Researcher: How does a nanobody grip a loop-rich patch where prolines and other nonpolar groups sit beside acidic side chains and exposed backbone? The target is a cupin domain-containing protein from Pelobacter seleniigenes.

Target sequence: MNTNRLRDNQIVQVSPVKTRRIVHTDNLMMAIWDFSDGPWETPEPYHSHPQDQIVYLADGEVEFFIEEESCLLSAGDTVAVPGGLPHTVRLLTEKVRLVDTWTPLRQEFLES

Starting nanobody: EVQLVESGGGLVQAGGSLRLSCVASGILLIGSVNAWYRQPPGNERDWVATIRGTRTFYADSVKGRFTVSRDNAKNTLYLQMNSLEPEDTATYYCWDRKANIWGQGTLVTVSS

Here is the predicted structure of the unmutated complex.
Amino acid sequence: MNTNRLRDNQIVQVSPVKTRRIVHTDNLMMAIWDFSDGPWETPEPYHSHPQDQIVYLADGEVEFFIEEESCLLSAGDTVAVPGGLPHTVRLLTEKVRLVDTWTPLRQEFLES
Amino acid sequence: EVQLVESGGGLVQAGGSLRLSCVASGILLIGSVNAWYRQPPGNERDWVATIRGTRTFYADSVKGRFTVSRDNAKNTLYLQMNSLEPEDTATYYCWDRKANIWGQGTLVTVSS
């Protein structure tokens, strides 16, 4: 069984203000991102990948961009990102938890 | 059969330029999302640039130096690479969202 519990110290510190946790099967991957350095005046650089993605905002508020279009998300909201579309995010609150899911796997996240 | 074929790679000195081509057959690129990715030696495939219609997006590392374009009449995707740096050394791949396919790649080597 592949689980990510906070109690089990499976959190990867990406930077002083950003952590991630990964769980996956052979074909589906979920990442939980915790940010603590918001709000941001500008979004992160655009990012793109061929995988389809669904984003769930678990805590906080963000502006989410797909290409030139954006929407405001509050906790509980979701957004679907078709594979290949450039996207990015701007944090609107100090702390944000984003949950990303992809299919197929993001190979770059299989090494910890 | 649907196929993407990259060409135009080679050895170039730092500061130089190259233009990559990706010819599609069996599918029309018009109406699709197309992208360039690159895989540096020993690393994962990284996003470089995306084009959809007249909209273009770039990874920060290449912004201002690379230009993606598409000639729909020739069914060809291009990547103009200027001010090349040794860090741009990679195998470059084109990608089509509609068919979800990759080309075979073309190697670019930038020497100091």

Modeller: It has to cover the nonpolar surface without stranding polar groups. All structures and effects here come from computed predictions of the interface, not measurements. Numbering is sequential along each chain, with no antibody scheme.

Initially, the binder's framework residues Y37 and W47 lie along the target's Y46 to P50 stretch. From CDR2, R52 and R55 meet the target's acidic E67/E68 loop, while F57 rests against that loop, Y46 and P86. The binder's V33, T50, W95 and R97 line the target's G83 to P86 loop.

Researcher: What does R to V at position 97, in CDR3, do?

Modeller: It gives a far poorer predicted binder. R97 hydrogen-bonds to the backbone of the target's G83, and with valine there is no reliable docking. A short nonpolar side chain cannot donate that bond, which may be why.

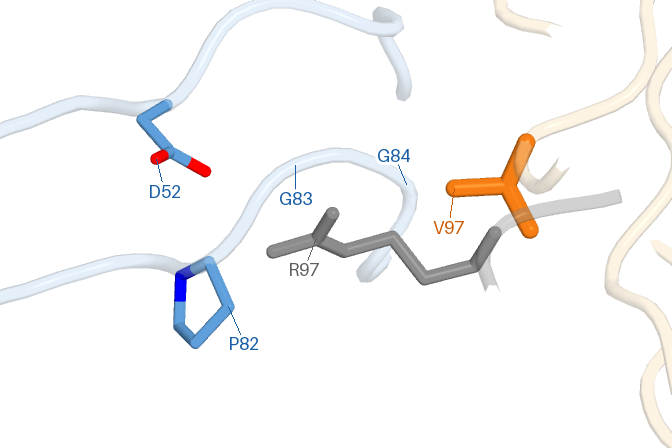
R to V at position 97 near the target's D52 and G83, with the old side chain gray, the new one orange and target residues blue. Dashes in these pictures mark polar contacts in a single prediction; some don't hold up in repeat predictions, and the text doesn't count them.

Researcher: And R to N at position 55, with R to L at position 97?

Modeller: This mutant is also a much poorer predicted binder, with no trustworthy placement. Asparagine lacks the charge that pairs R55 with the target's E67 and E68, and leucine cannot hydrogen-bond to G83. Either could contribute.

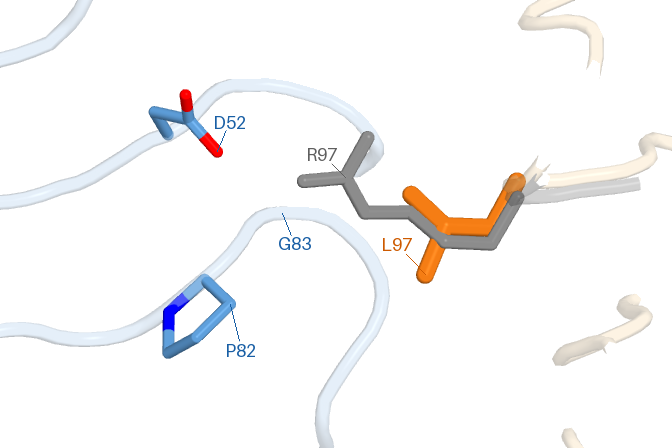
R to L at position 97 near the target's D52, P82 and G83.

Researcher: What about V to I at position 33, in CDR1, with F to M at position 57?

Modeller: That is a better predicted binder and becomes the working design. The longer I33 keeps valine's contact with the target's L85 and also reaches G84. Flexible M57 stays against Y46, E67 and P86 but lets go of E68. A closer fit is plausible, though neither mutation can take the credit alone.

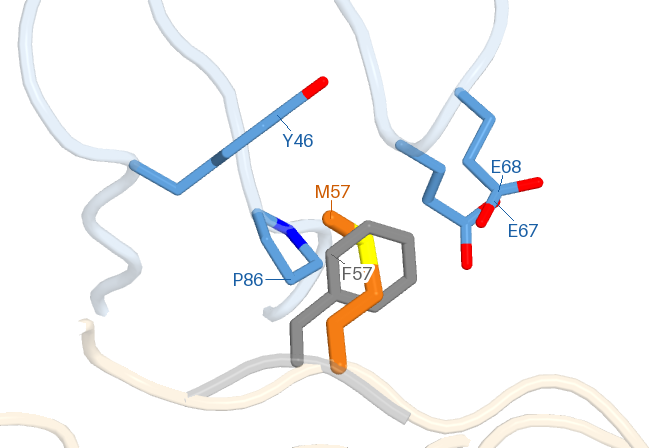
F to M at position 57 beside the target's Y46, E67, E68 and P86.

Researcher: How does R to K at position 52 fare?

Modeller: It makes a far poorer predicted binder. Lysine forms a salt bridge with the target's E67 just as arginine does, so the contacts don't explain the drop. Keeping the charge is no guarantee.

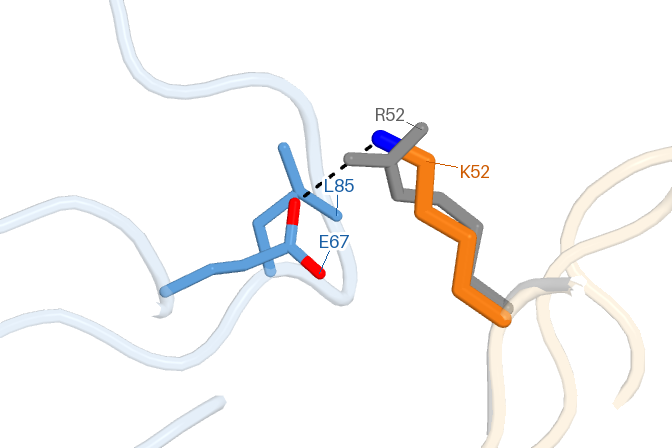
R to K at position 52 beside the target's E67 and L85.

Researcher: Take R to K at position 55, R to A at position 97 and N to H at position 100.

Modeller: Together they yield a much poorer predicted binder. In the working design, R55 pairs with the target's E67 and E69, while R97 bonds to G83 and forms a salt bridge with the target's D52. K55 only grazes E67, A97 holds nothing steadily, and H100 loses asparagine's faint touch on P50. The loss at 97 fits the earlier results but isn't isolated.

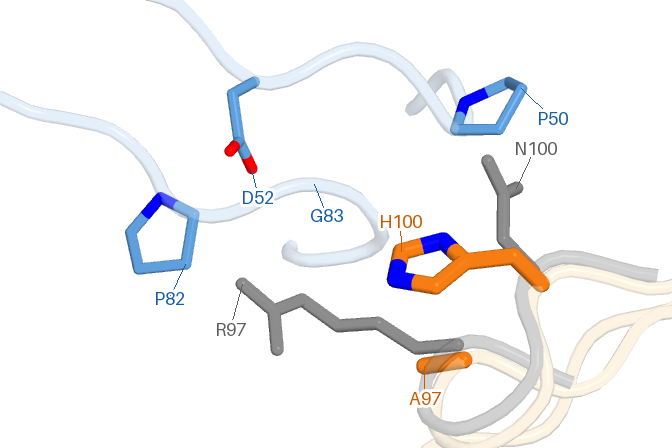
R to A at position 97 and N to H at position 100 near the target's P50, D52 and G83.

Researcher: Suppose we combine I to N at position 33, M to Y at position 57 and N to H at position 100.

Modeller: The result is a far poorer predicted binder whose docking is uncertain. Asparagine puts a polar amide where I33 meets the target's G84 and L85, and tyrosine brings a rigid ring where M57 fits among Y46, E67 and P86. Their effects can't be separated from that of H100.

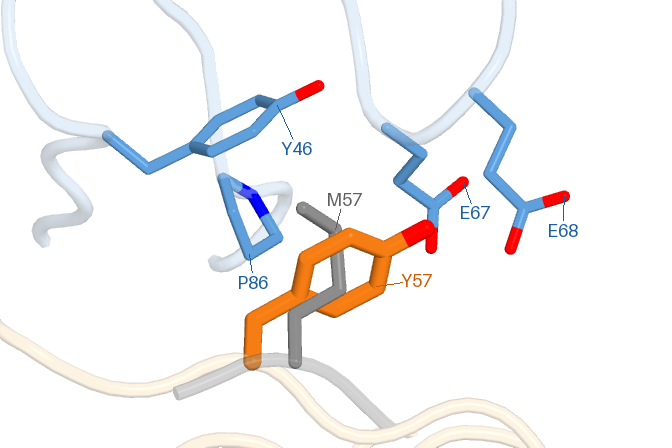
M to Y at position 57 beside the target's Y46, E67, E68 and P86.

Researcher: Does L to I at position 28 matter?

Modeller: It is about as good a predicted binder as the working design, which stays. Neither side chain at this CDR1 position makes lasting contact with the target.

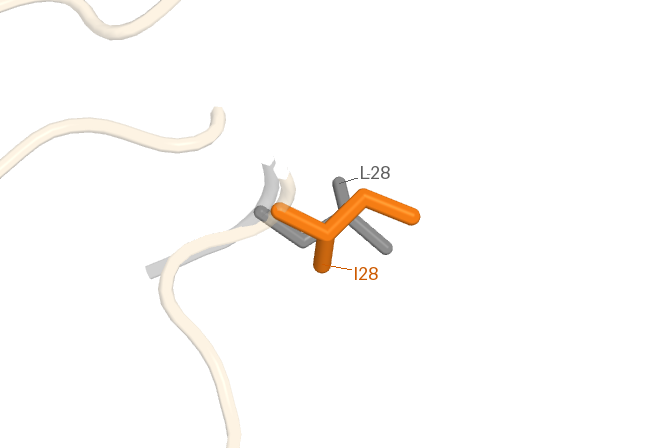
L to I at position 28, with no target residue close enough to draw.

Researcher: And G to N at position 31?

Modeller: Predicted binding is essentially unchanged, and the mutation isn't kept. This CDR1 position stays clear of the target with either residue.

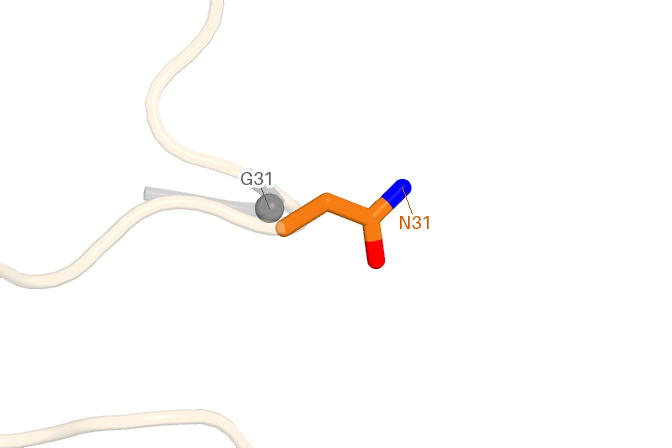
G to N at position 31, with no target residue close enough to draw.

Researcher: What happens with R to K at position 97?

Modeller: We get a better predicted binder, the new working design. Lysine keeps both the salt bridge to the target's D52 and the hydrogen bond to the G83 backbone, and it also nestles against G83. Its slimmer tip may let it approach this loop more closely while still supplying charge and a donor.

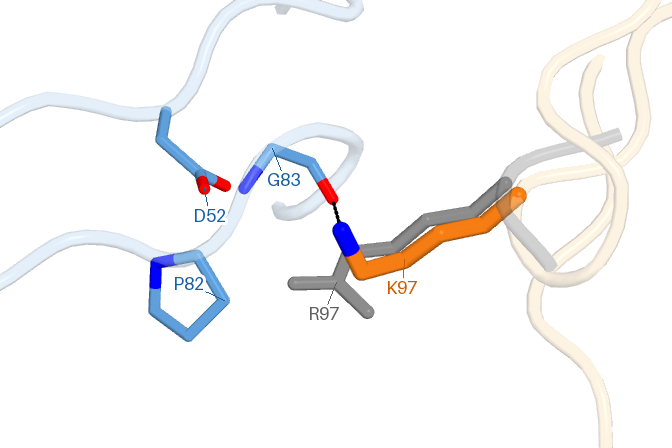
R to K at position 97 near the target's D52, P82 and G83.

Researcher: Next, I to E at position 33, T to V at position 50 and K to R at position 97?

Modeller: That mutant is a far poorer predicted binder, without a dependable bound structure. Glutamate brings charge to a position facing the target's nonpolar L85, and valine removes the hydroxyl of the binder's T50, a CDR2 residue beside P86. Arginine at 97 docks in earlier designs, so suspicion falls mainly on the other two.

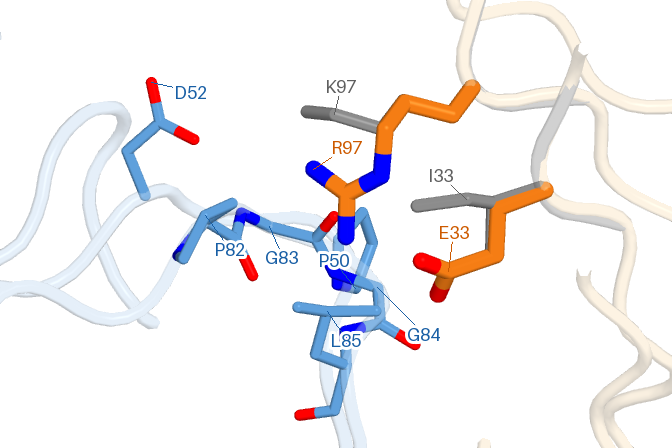
K to R at position 97 and I to E at position 33, laid onto the earlier design's pose near the target's D52, G83 and L85.

Researcher: What about W to T at position 95, in CDR3?

Modeller: On its own, it produces a much poorer predicted binder. The broad ring of W95 lies against the target's P50 and G84, linking two loops. Threonine is probably too small to span them, and the mutant finds no convincing position.

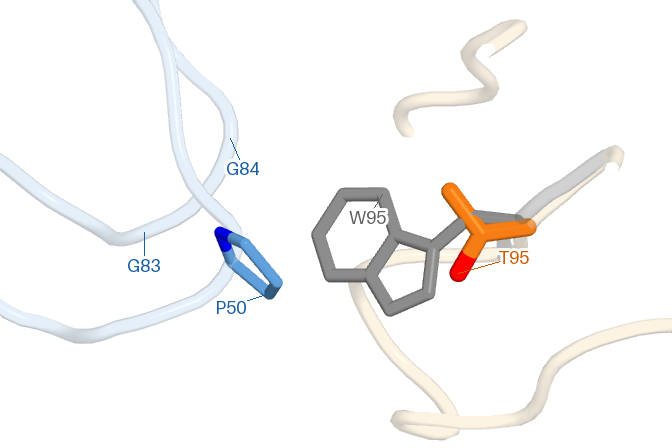
W to T at position 95, laid onto the earlier design's pose near the target's P50, G83 and G84.

Researcher: And R to N at position 52?

Modeller: It is neither a better nor a poorer predicted binder, so arginine stays. Asparagine replaces the salt bridge to the target's E67 with a hydrogen bond, and the binder's K97 loses its bridge to the target's D52. Apparently a neutral partner for E67 can suffice.

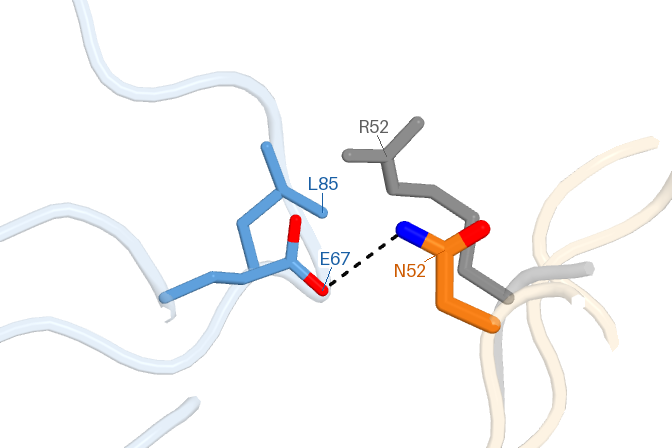
R to N at position 52 beside the target's E67 and L85.

Researcher: How about I to V at position 33 with W to I at position 95?

Modeller: This pair makes a far poorer predicted binder that cannot be placed reliably. Valine meets the target's L85 in the starting design, so losing the ring against P50 and G84 is the likelier cause. Being nonpolar may not be enough at 95.

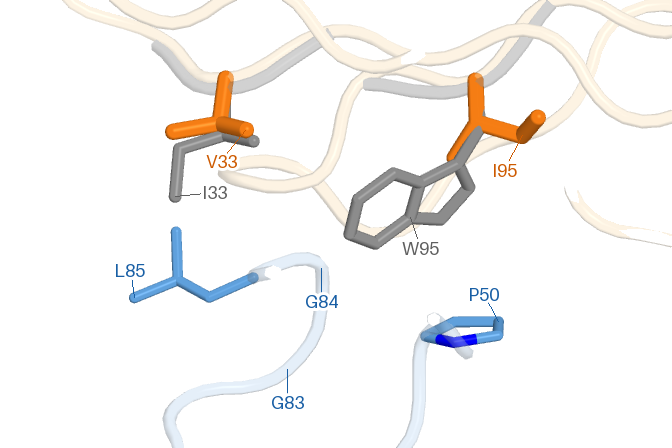
I to V at position 33 and W to I at position 95, laid onto the earlier design's pose near the target's P50, G84 and L85.

Researcher: Consider R to F at position 52 with M to L at position 57.

Modeller: It's a poorer predicted binder. F52 leans on the target's L85 and gives up the bond to E67. L57 touches the same residues as methionine, and the binder's I33 picks up G84. The missing polar link may outweigh the added packing, though leucine could contribute too.

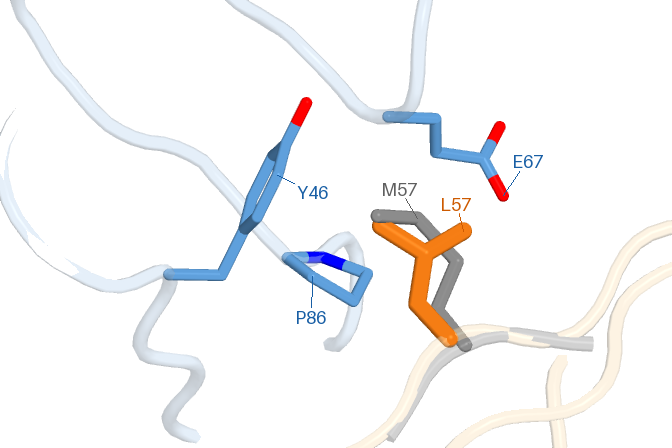
M to L at position 57 beside the target's Y46, E67 and P86.

Researcher: What of T to L at position 50, R to Y at position 55 and W to I at position 95?

Modeller: Here we have a much poorer predicted binder, with no credible docking. Leucine adds bulk beside the target's P86, tyrosine removes the charge facing E67 and E69, and the ring at 95 is gone again. The blame can't be divided.

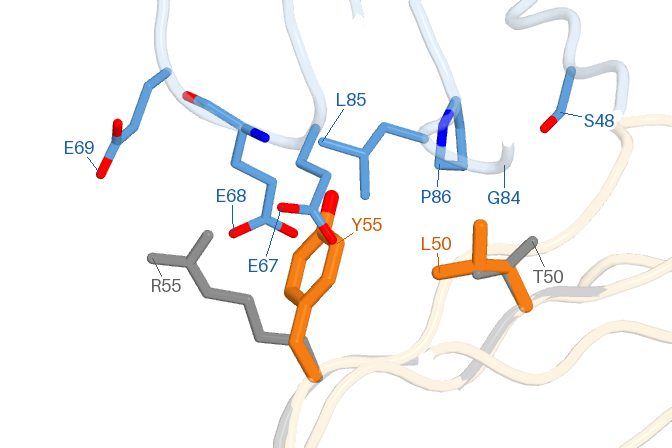
R to Y at position 55 and T to L at position 50, laid onto the earlier design's pose near the target's E67, E69 and P86.

Researcher: And G to N at position 31, R to H at position 52 and R to L at position 55?

Modeller: This mutant is a better predicted binder, and all three mutations enter the working design. Both arginines give up their salt bridges: H52 hydrogen-bonds to the target's E67, and L55 rests against E67 and E68. Glutamate has a nonpolar stem that leucine can cover, and exposed salt bridges often gain little over contact with water, which may explain it.

Elsewhere, the binder's D60 gains contact with the target's P45, and K97 loses its bridge to D52. N31 remains off the interface and makes no difference alone, so the CDR2 pair probably matters more.

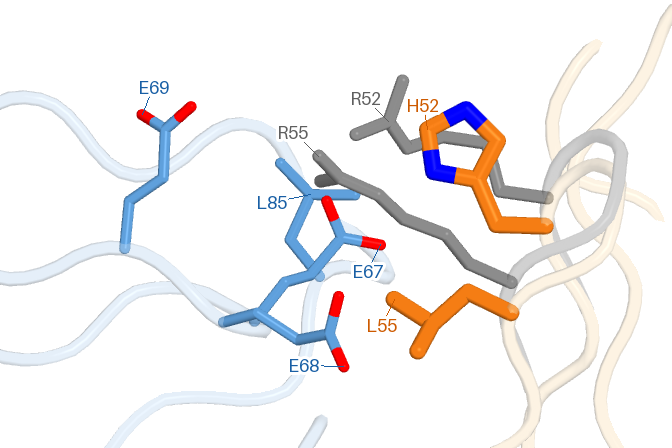
R to L at position 55 and R to H at position 52 beside the target's E67, E68, E69 and L85.

Researcher: What comes of T to Y at position 50, L to H at position 55 and N to R at position 100?

Modeller: A far poorer predicted binder. Y50 extends beyond the target's P86 to G84 and L85 and hydrogen-bonds to E67, while R100 bonds to the target's P50 backbone and D52. But H52 loses its bond to E67, and H55 keeps only E68. The large tyrosine may disturb the CDR2 fit; extra contacts need not mean a better interface.

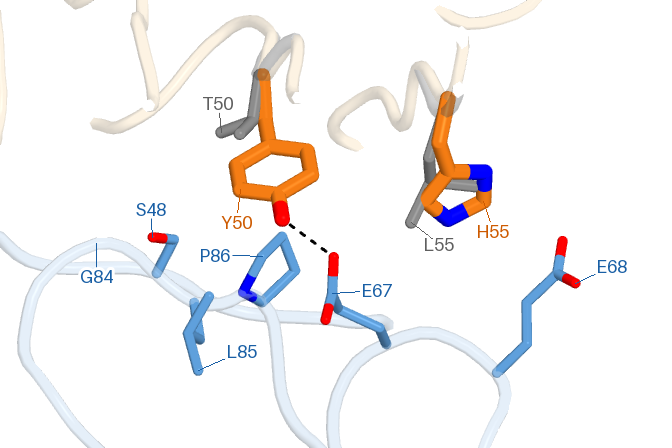
T to Y at position 50 and L to H at position 55 near the target's E67, E68, L85 and P86.

Researcher: What does L to I at position 55 do?

Modeller: It is a comparable predicted binder, and leucine stays. Isoleucine touches the target's E68 but no longer E67, so this position seems to tolerate some variation in nonpolar shape.

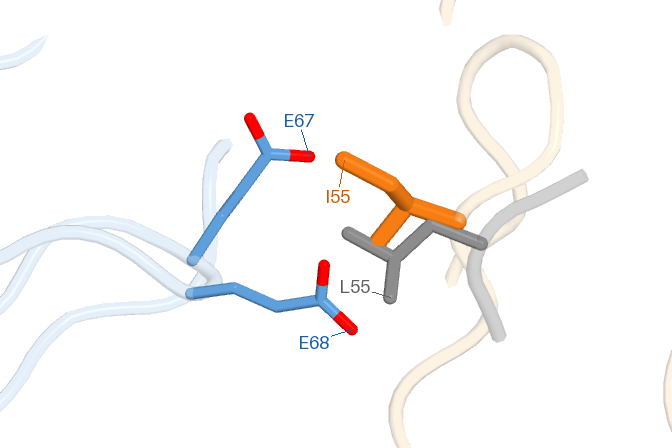
L to I at position 55 beside the target's E67 and E68.

Researcher: And T to N at position 50, L to S at position 55 and N to G at position 100?

Modeller: That combination is a much poorer predicted binder. N50 stays against the target's P86 and adds a hydrogen bond to the G84 backbone, but little S55 only brushes E68, and G100 loses the light touch on P50. Uncovering the glutamates may cost more than the new bond returns, though no mutation is isolated.

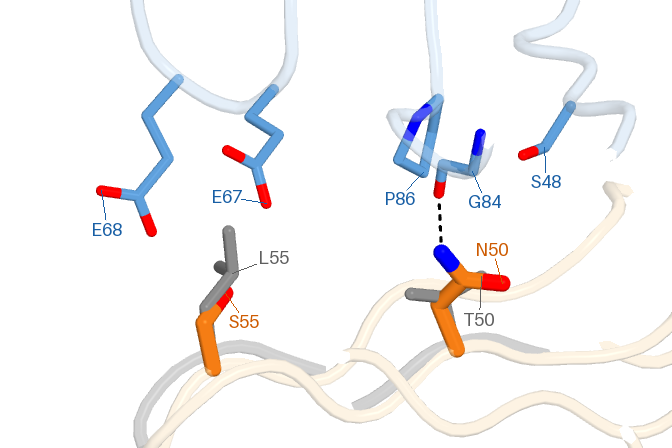
T to N at position 50 and L to S at position 55 near the target's E67, E68, G84 and P86.

Researcher: Which design comes out best?

Modeller: The one carrying N31, I33, H52, L55, M57 and K97. It is a far better predicted binder than the start, with a confidently modelled interface.

Final nanobody: EVQLVESGGGLVQAGGSLRLSCVASGILLINSINAWYRQPPGNERDWVATIHGTLTMYADSVKGRFTVSRDNAKNTLYLQMNSLEPEDTATYYCWDKKANIWGQGTLVTVSS

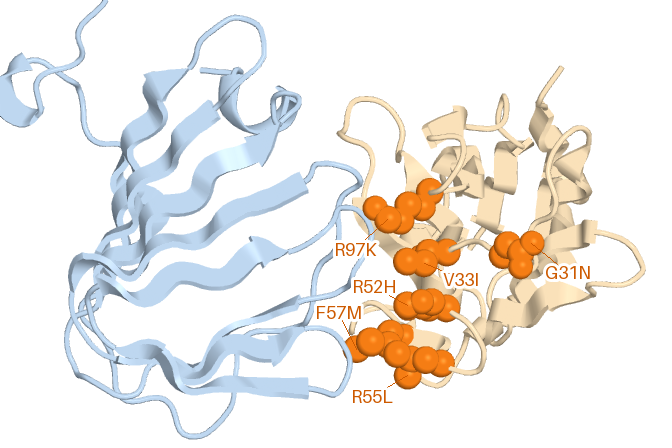
The final complex, with the target pale blue, the binder pale orange and side chains that differ from the start as orange spheres.

Researcher: So what does this target want from a binder?

Modeller: The predictions favor tryptophan at 95 across the target's P50 and G84, and a long, positive hydrogen-bond donor at 97 for the G83 backbone, preferably lysine. They favor nonpolar side chains at 33 against L85 and at 57 against Y46, E67 and P86, with isoleucine and methionine the best pair seen. The binder's Y37 and W47 also carry the interface, though neither is varied.

The acidic loop needs no matching charge in these models: histidine or asparagine at 52 can bond to E67, with leucine or isoleucine at 55 covering the glutamate surface. Threonine is the cautious choice at 50, since every replacement fares badly, albeit always alongside other mutations. Positions 28 and 31 appear to matter little.

The predictions argue against shrinking 95, nonpolar residues at 97 and lysine at 52, and more tentatively against polar residues at 33 or phenylalanine at 52.